A histidine on one strand of the sensory rhodopsin transducer from Flavonifractor plautii lined a pocket, and into that pocket the starting nanobody's CDR3 loop placed a phenylalanine. The structures and outcomes described here are all computed predictions, with no binding measured.

Target: MGYKYKWYIPDAYLHSRGTGYFTSHEGCAFINETDRDAHVRFTFYFQDREPMTGYTSVVPARRTKHARFDLMENDKGEPVPMNVGYAVVVESDMDMPVQFSHCDTSQPELTFTTTMVPHITLDRED

Starting nanobody: QVQLQESGGGLVQPGGSLRLSCAASGSIASAAQLGWYRQAPGKQREQVATITKSGGTNYADSVKGRFTISRDNAKNTVYLQMNSLKPEDTAVYYCNANPSVDDFWGPPSWGQGTQVTVSS

The predicted pose of the binder on its target:
Amino acid sequence: MGYKYKWYIPDAYLHSRGTGYFTSHEGCAFINETDRDAHVRFTFYFQDREPMTGYTSVVPARRTKHARFDLMENDKGEPVPMNVGYAVVVESDMDMPVQFSHCDTSQPELTFTTTMVPHITLDRED
Amino acid sequence: QVQLQESGGGLVQPGGSLRLSCAASGSIASAAQLGWYRQAPGKQREQVATITKSGGTNYADSVKGRFTISRDNAKNTVYLQMNSLKPEDTAVYYCNANPSVDDFWGPPSWGQGTQVTVSS
């Protein structure tokens, strides 16, 4: 299984304080138009500690799927930490549109941002 | 929709202990996350502890080493054991449940809250 497609989310954050009906949350959304399942993995990078690995998702054939970072756990049962800045590397065996959304309820005015996450392709002589 | 009911709050002296319970009206076995939050008067609600489907936990720094979250899927109940209580722990404590990692827009279920007061 080859994870040859990559997306980079250089800045993300989960706030533990908030107001309103929702808690702060963020994550990715995918759409799989193909007839086969897409396999996705996530690696979380931090300023001052080793990356956390082993987070995965599957986007079924002909479906959409979300992966909420605030609700995920890795293969060791570890959740994504709150109140620390992180970056995310998203990898898949399938080229798909990837959308990142961030909902911050730490102020009553609520901040919501969303962006399509492009590939970063390094030109090679190959 | 899962309905949640907290119990076990009360008045306790500093250094004491309390155990909060949150009973669900339906199954919590598949919930992606269950959590305890607290709100003191005039302050924002803050996350105290969360537990994942497989038992992974997060704690606020202010409660690490003193509080323990756990879940009993057979009884559809989540617990918060609170030890070495301080006056700063005085708040209404709420539980919530998030059913799925797959739903960005799905609302959590919240309980009605139980009062914890730590005072001499």

Numbering is sequential along each chain, not by an antibody scheme. The histidine was the target's H25, which held the binder's F104 together with E26, H66, S101 and F112. The binder's CDR2 lay against the target's E73 and P79, while its framework gripped the loop from S16 to T23. Every edit was to the binder.

Given T57F, N98D, F104W and P108W, the model expected diminished binding. The larger W104 also reached the target's G27 and R68. D98, however, traded packing on the target's L71 for a salt bridge with R68, bringing its charge near the like-charged D70. That repulsion may have outweighed the gains, though no edit was isolated.

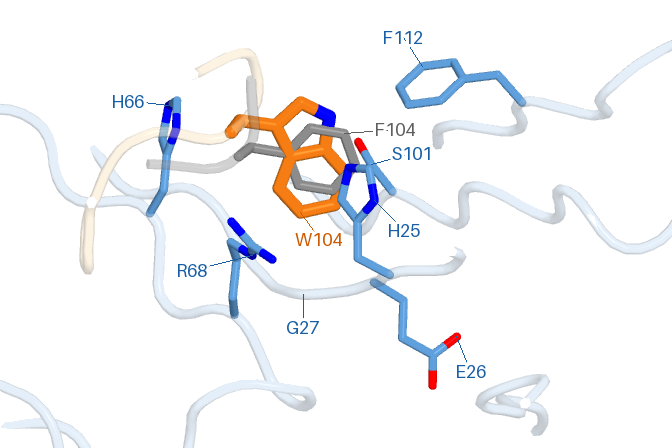
F104W beside target H25, H66, R68 and F112, with the old side chain gray, the new one orange and the target blue. These views use one predicted model apiece and draw its polar contacts as dashes; the text follows the consensus of the predictions, so the two can differ.

With A29S and G106T, interaction was predicted to be favoured, and this mutant became the best design so far. Neither new side chain made a steady contact, although the binder's F104 gained packing on the target's G27. Threonine may have restrained CDR3 where glycine left it flexible, but the contacts gave no direct explanation.

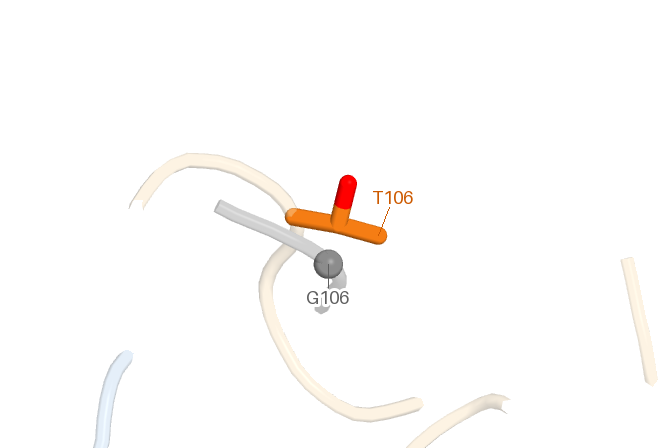
G106T, with no target residue near enough to draw.

The mutant with G56Y, N98L, D102W and F104Q was predicted to bind far less tightly than the best design so far. The model could not place it reliably, so its contacts were unknown. Swapping the pocket's aromatic ring for a polar glutamine was one plausible cause.

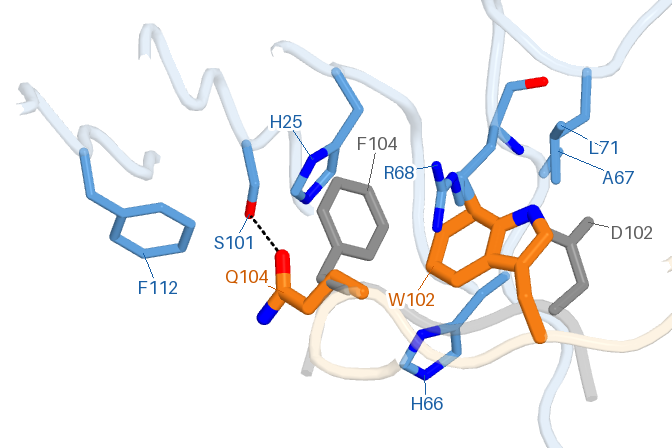
F104Q and D102W near target H25, H66, R68 and F112.

The predicted verdict on T106G and P107I was reduced binding. The binder's P107 had packed on the target's Y21 and F22, whereas isoleucine kept only F22, and F104 lost the target's G27. Both edits removed backbone restraint, which may have loosened CDR3.

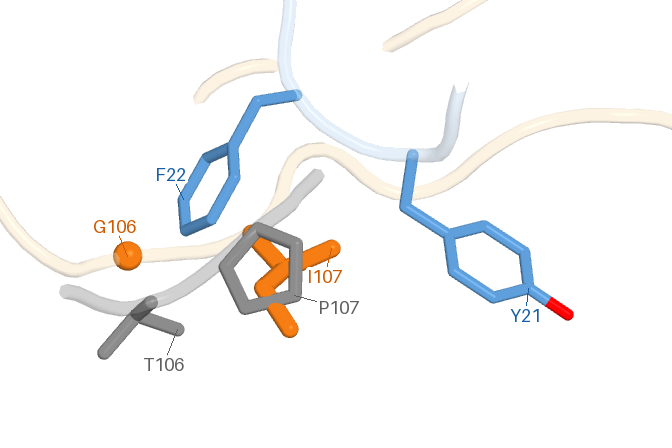
P107I and T106G, with target Y21 and F22.

What D102E, F104Y, T106V and P107K did, in the model, was reduce binding sharply. E102 formed a salt bridge with the target's K65, but Y104 lost the backbone hydrogen bond to H25 and the packing on G27, R68 and F112. The added hydroxyl perhaps kept the ring from seating properly.

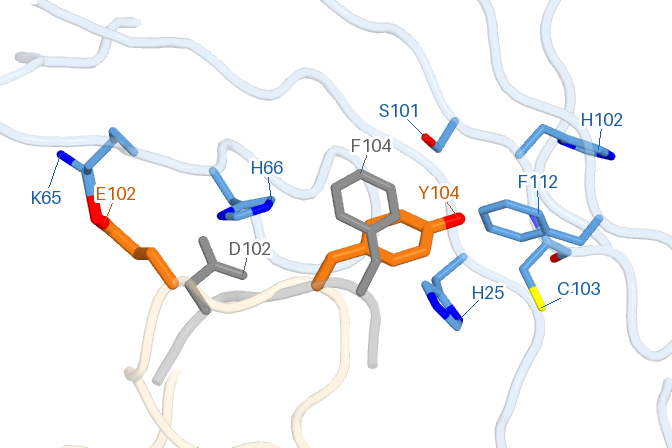
F104Y and D102E near target H25, K65, H66 and F112.

Given N98Y and P108M, the model expected greatly diminished binding. Y98 added the target's T23 and R68 to its contact with L71, and M108 settled against Y21 to T23. Yet the binder's F104 lost its hydrogen bond to the target's H25, suggesting that the extra bulk disturbed the pocket's occupant.

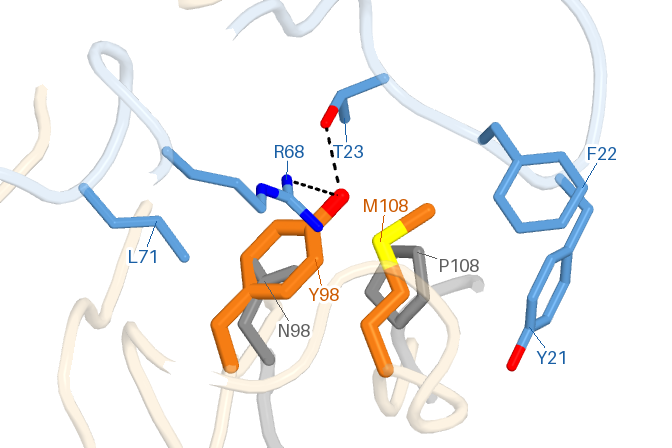
P108M and N98Y against target Y21, F22, T23, R68 and L71.

Under T52V and N58Q, interaction was predicted to be favoured, and both edits were carried forward. V52 gave up a hydrogen bond to the target's E73 but packed on E73 and P79. N58 had merely packed on the target's P79, whereas Q58, one carbon longer, hydrogen-bonded to the backbone of V80 and M82 and packed on P81. That reach was the likelier source of the gain.

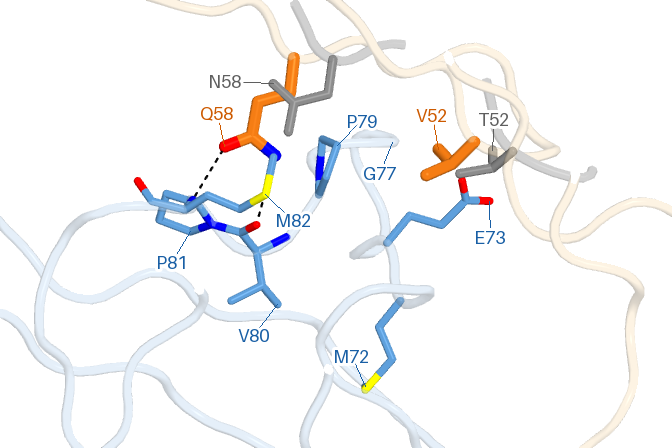
N58Q and T52V beside target E73, P79, V80, P81 and M82.

The S54G and D103Y mutant was predicted to bind about as tightly as the best design so far, and was not kept. G54 lost the side-chain hydrogen bond to the target's E73, while the binder's G56 gained one through its backbone. Y103 exchanged a backbone bond to the target's R68 for packing on H66. Gains and losses apparently cancelled.

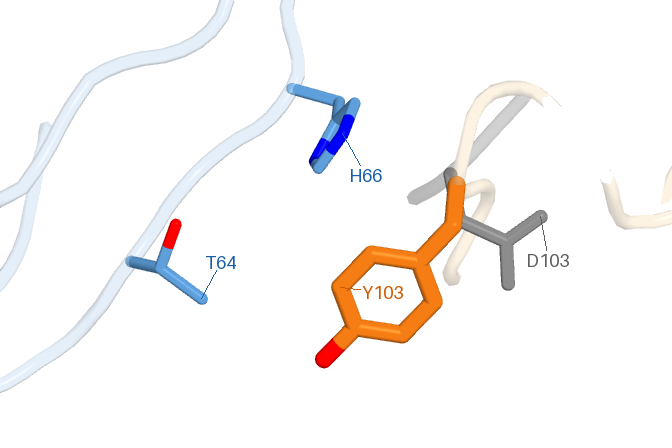
D103Y near target T64 and H66.

The predicted verdict on G56Y, T57I, N98M and D103T was much reduced binding. Y56 spread over the target's E73 and G77 to P79, but the binder's S54 and Q58 lost hydrogen bonds to E73 and V80, as though CDR2 had been crowded. M98 also left the target's L71, and T103 lost the bond to R68.

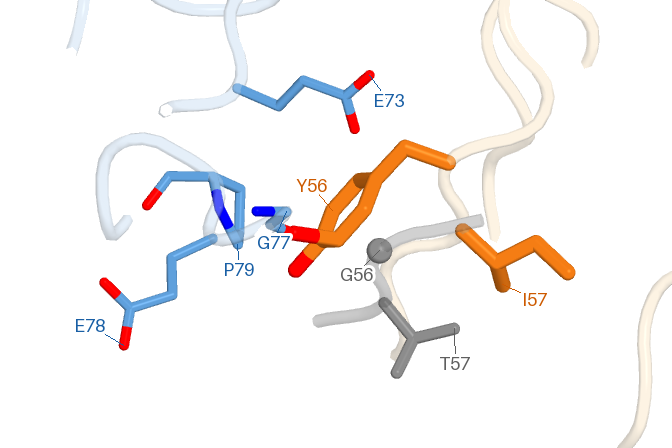
G56Y and T57I by target E73, G77, E78 and P79.

What G56N and Q58I did was cut predicted binding steeply. N56 hydrogen-bonded to the target's E73 and G77, but the binder's S54 lost its backbone bond to E73. Isoleucine has no polar group, so I58 could not keep the bonds to the target's V80 and M82, and packed only on P79.

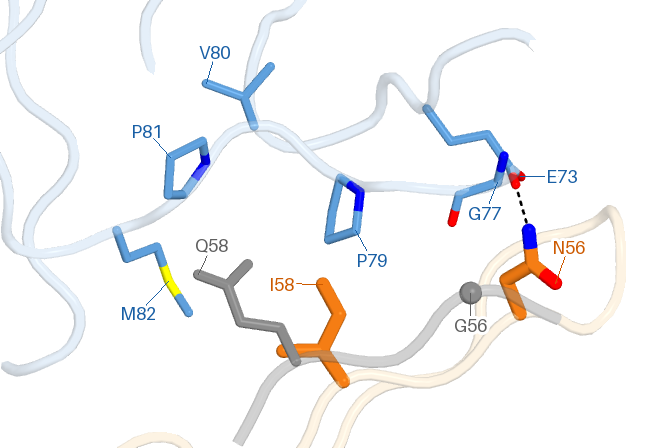
Q58I and G56N beside target E73, G77, V80 and M82.

Given K53R, T57L, D103T and F104L, the model expected diminished binding. R53 and L57 had little to do with the target. L104 kept the backbone bond to the target's H25 but packed only on H25 and R68, so leucine seemed too small for the pocket.

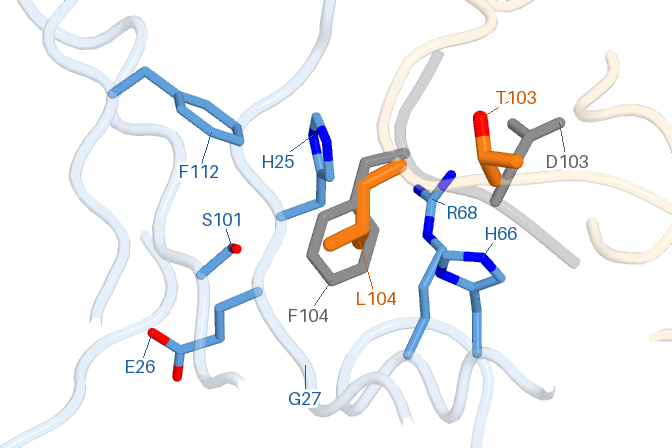
F104L and D103T near target H25, H66, R68 and F112.

With D102W and P107Y, interaction was predicted to be disfavoured. Y107 packed on the target's Y21 and F22 much as proline had. W102 covered the target's H66 to R68 and L71, but gave up the aspartate's salt bridge with K65 and hydrogen bonds to H66. The added surface probably did not repay that loss.

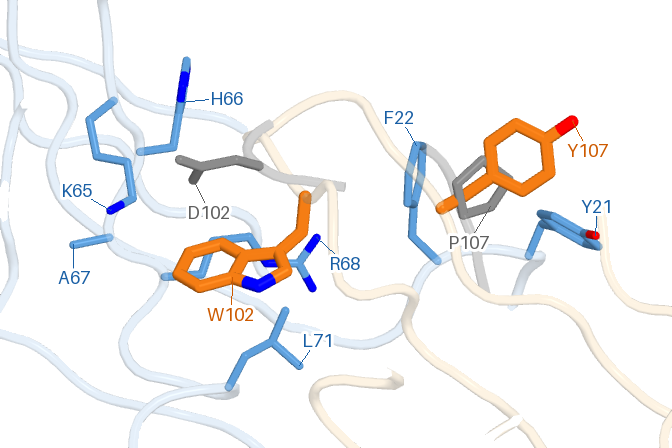
D102W and P107Y against target Y21, F22, K65, H66 and L71.

The mutant with G56D, N96Y, D102G and T106S was predicted to bind less tightly than the best design so far. Y96 packed on the target's T23 and the new serine's backbone bonded to R68, but G102 lost the hold on K65 and H66. The whole nanobody shifted, making the loss hard to assign.

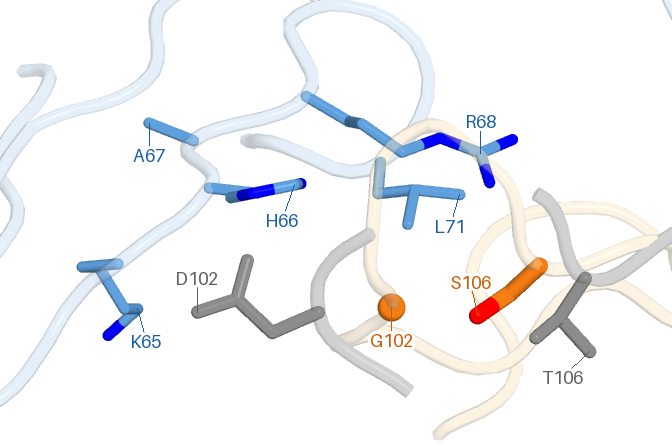
D102G and T106S near target K65, H66 and R68.

The predicted verdict on Q33T, G56T, D102L and F104T was severely reduced binding, and no dependable binding position emerged. The edits removed both the charge facing the target's K65 and the ring beside H25, which together may have unmoored CDR3.

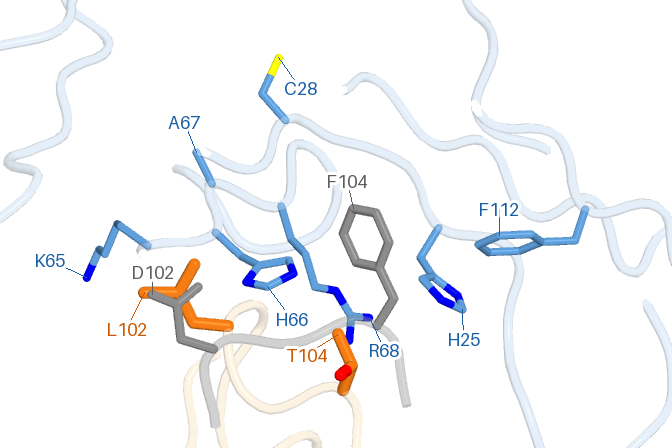
F104T and D102L, overlaid on the earlier design's pose, with target H25, K65, H66 and F112.

What G56P and T57S did, in the model, was reduce binding. P56 packed on the target's E73 and G77, while the binder's V52 lost its packing on E73 and S54 its backbone bond. This turn of CDR2 may have needed glycine's small size or backbone freedom.

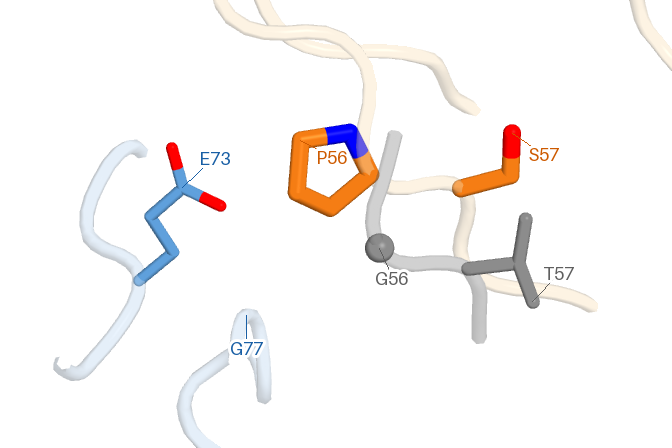
G56P and T57S beside target E73 and G77.

Given Q33L, V52T, S100N and F104W, the model expected improved binding, and this became the best design so far. L33 lost a hydrogen bond to the target's D70 but offered L71 a hydrophobic partner. T52 restored the bond to the target's E73, and N100 made no lasting contact. W104 kept all of phenylalanine's contacts and added the target's C28. Tryptophan had appeared in a losing mutant earlier, so its companions evidently mattered.

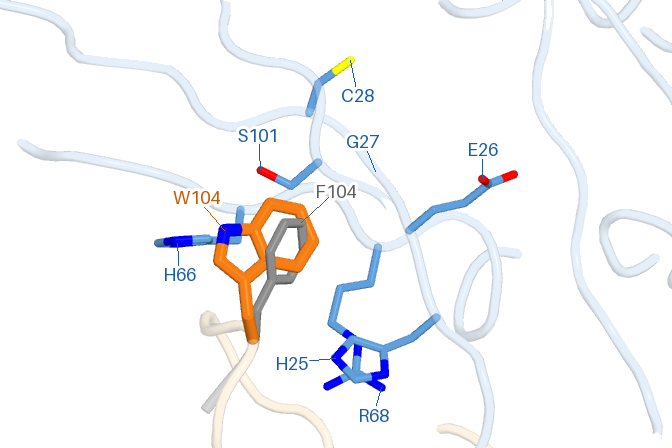
F104W among target H25, E26, G27, C28, H66 and R68.

Under Q58N and W104F, interaction was predicted to be disfavoured. The shorter N58 only grazed the target's P79 to M82, losing both backbone bonds, and F104 no longer reached C28. This supported the longer side chains as a pair, without separating their contributions.

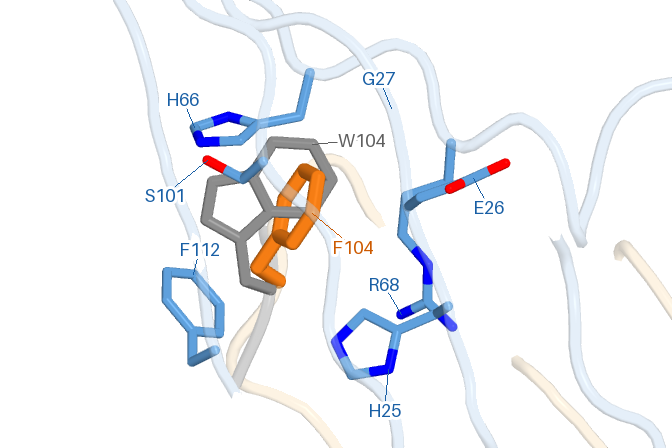
W104F among target H25, G27, H66, R68 and F112.

The best design overall carried A29S, Q33L, N58Q, S100N, F104W and G106T. It was predicted to bind far better than the start, with a confidently modelled interface.

Final nanobody: QVQLQESGGGLVQPGGSLRLSCAASGSISSAALLGWYRQAPGKQREQVATITKSGGTQYADSVKGRFTISRDNAKNTVYLQMNSLKPEDTAVYYCNANPNVDDWWTPPSWGQGTQVTVSS

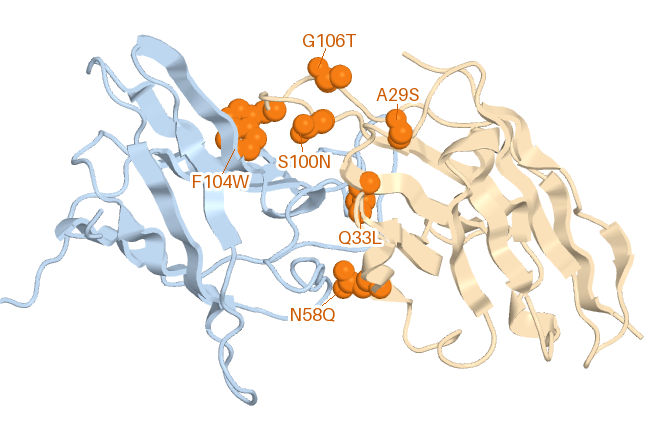
The final complex, with the target pale blue, the binder pale orange and side chains that differ from the start as orange spheres.

For this target, the predictions favour tryptophan or phenylalanine at binder position 104, filling the pocket around the target's H25, H66 and F112. They favour aspartate at 102 facing the target's K65 and H66, glutamine at 58 reaching the backbone of V80 and M82, and threonine at 52 and serine at 54 bonding to E73. The binder's L33 and N98 suited the target's L71, P107 suited Y21 and F22, and threonine at 106 seemed to help indirectly. The framework's Q44 to Q47, including E46's salt bridge with the target's R17, were never varied.

The predictions argue against a smaller or hydroxyl-bearing residue at 104, against replacing G56, N98, D102 or P107, and against bulk at 108, although each was tested only alongside other edits. New contacts tended not to pay when they came at the cost of established backbone hydrogen bonds.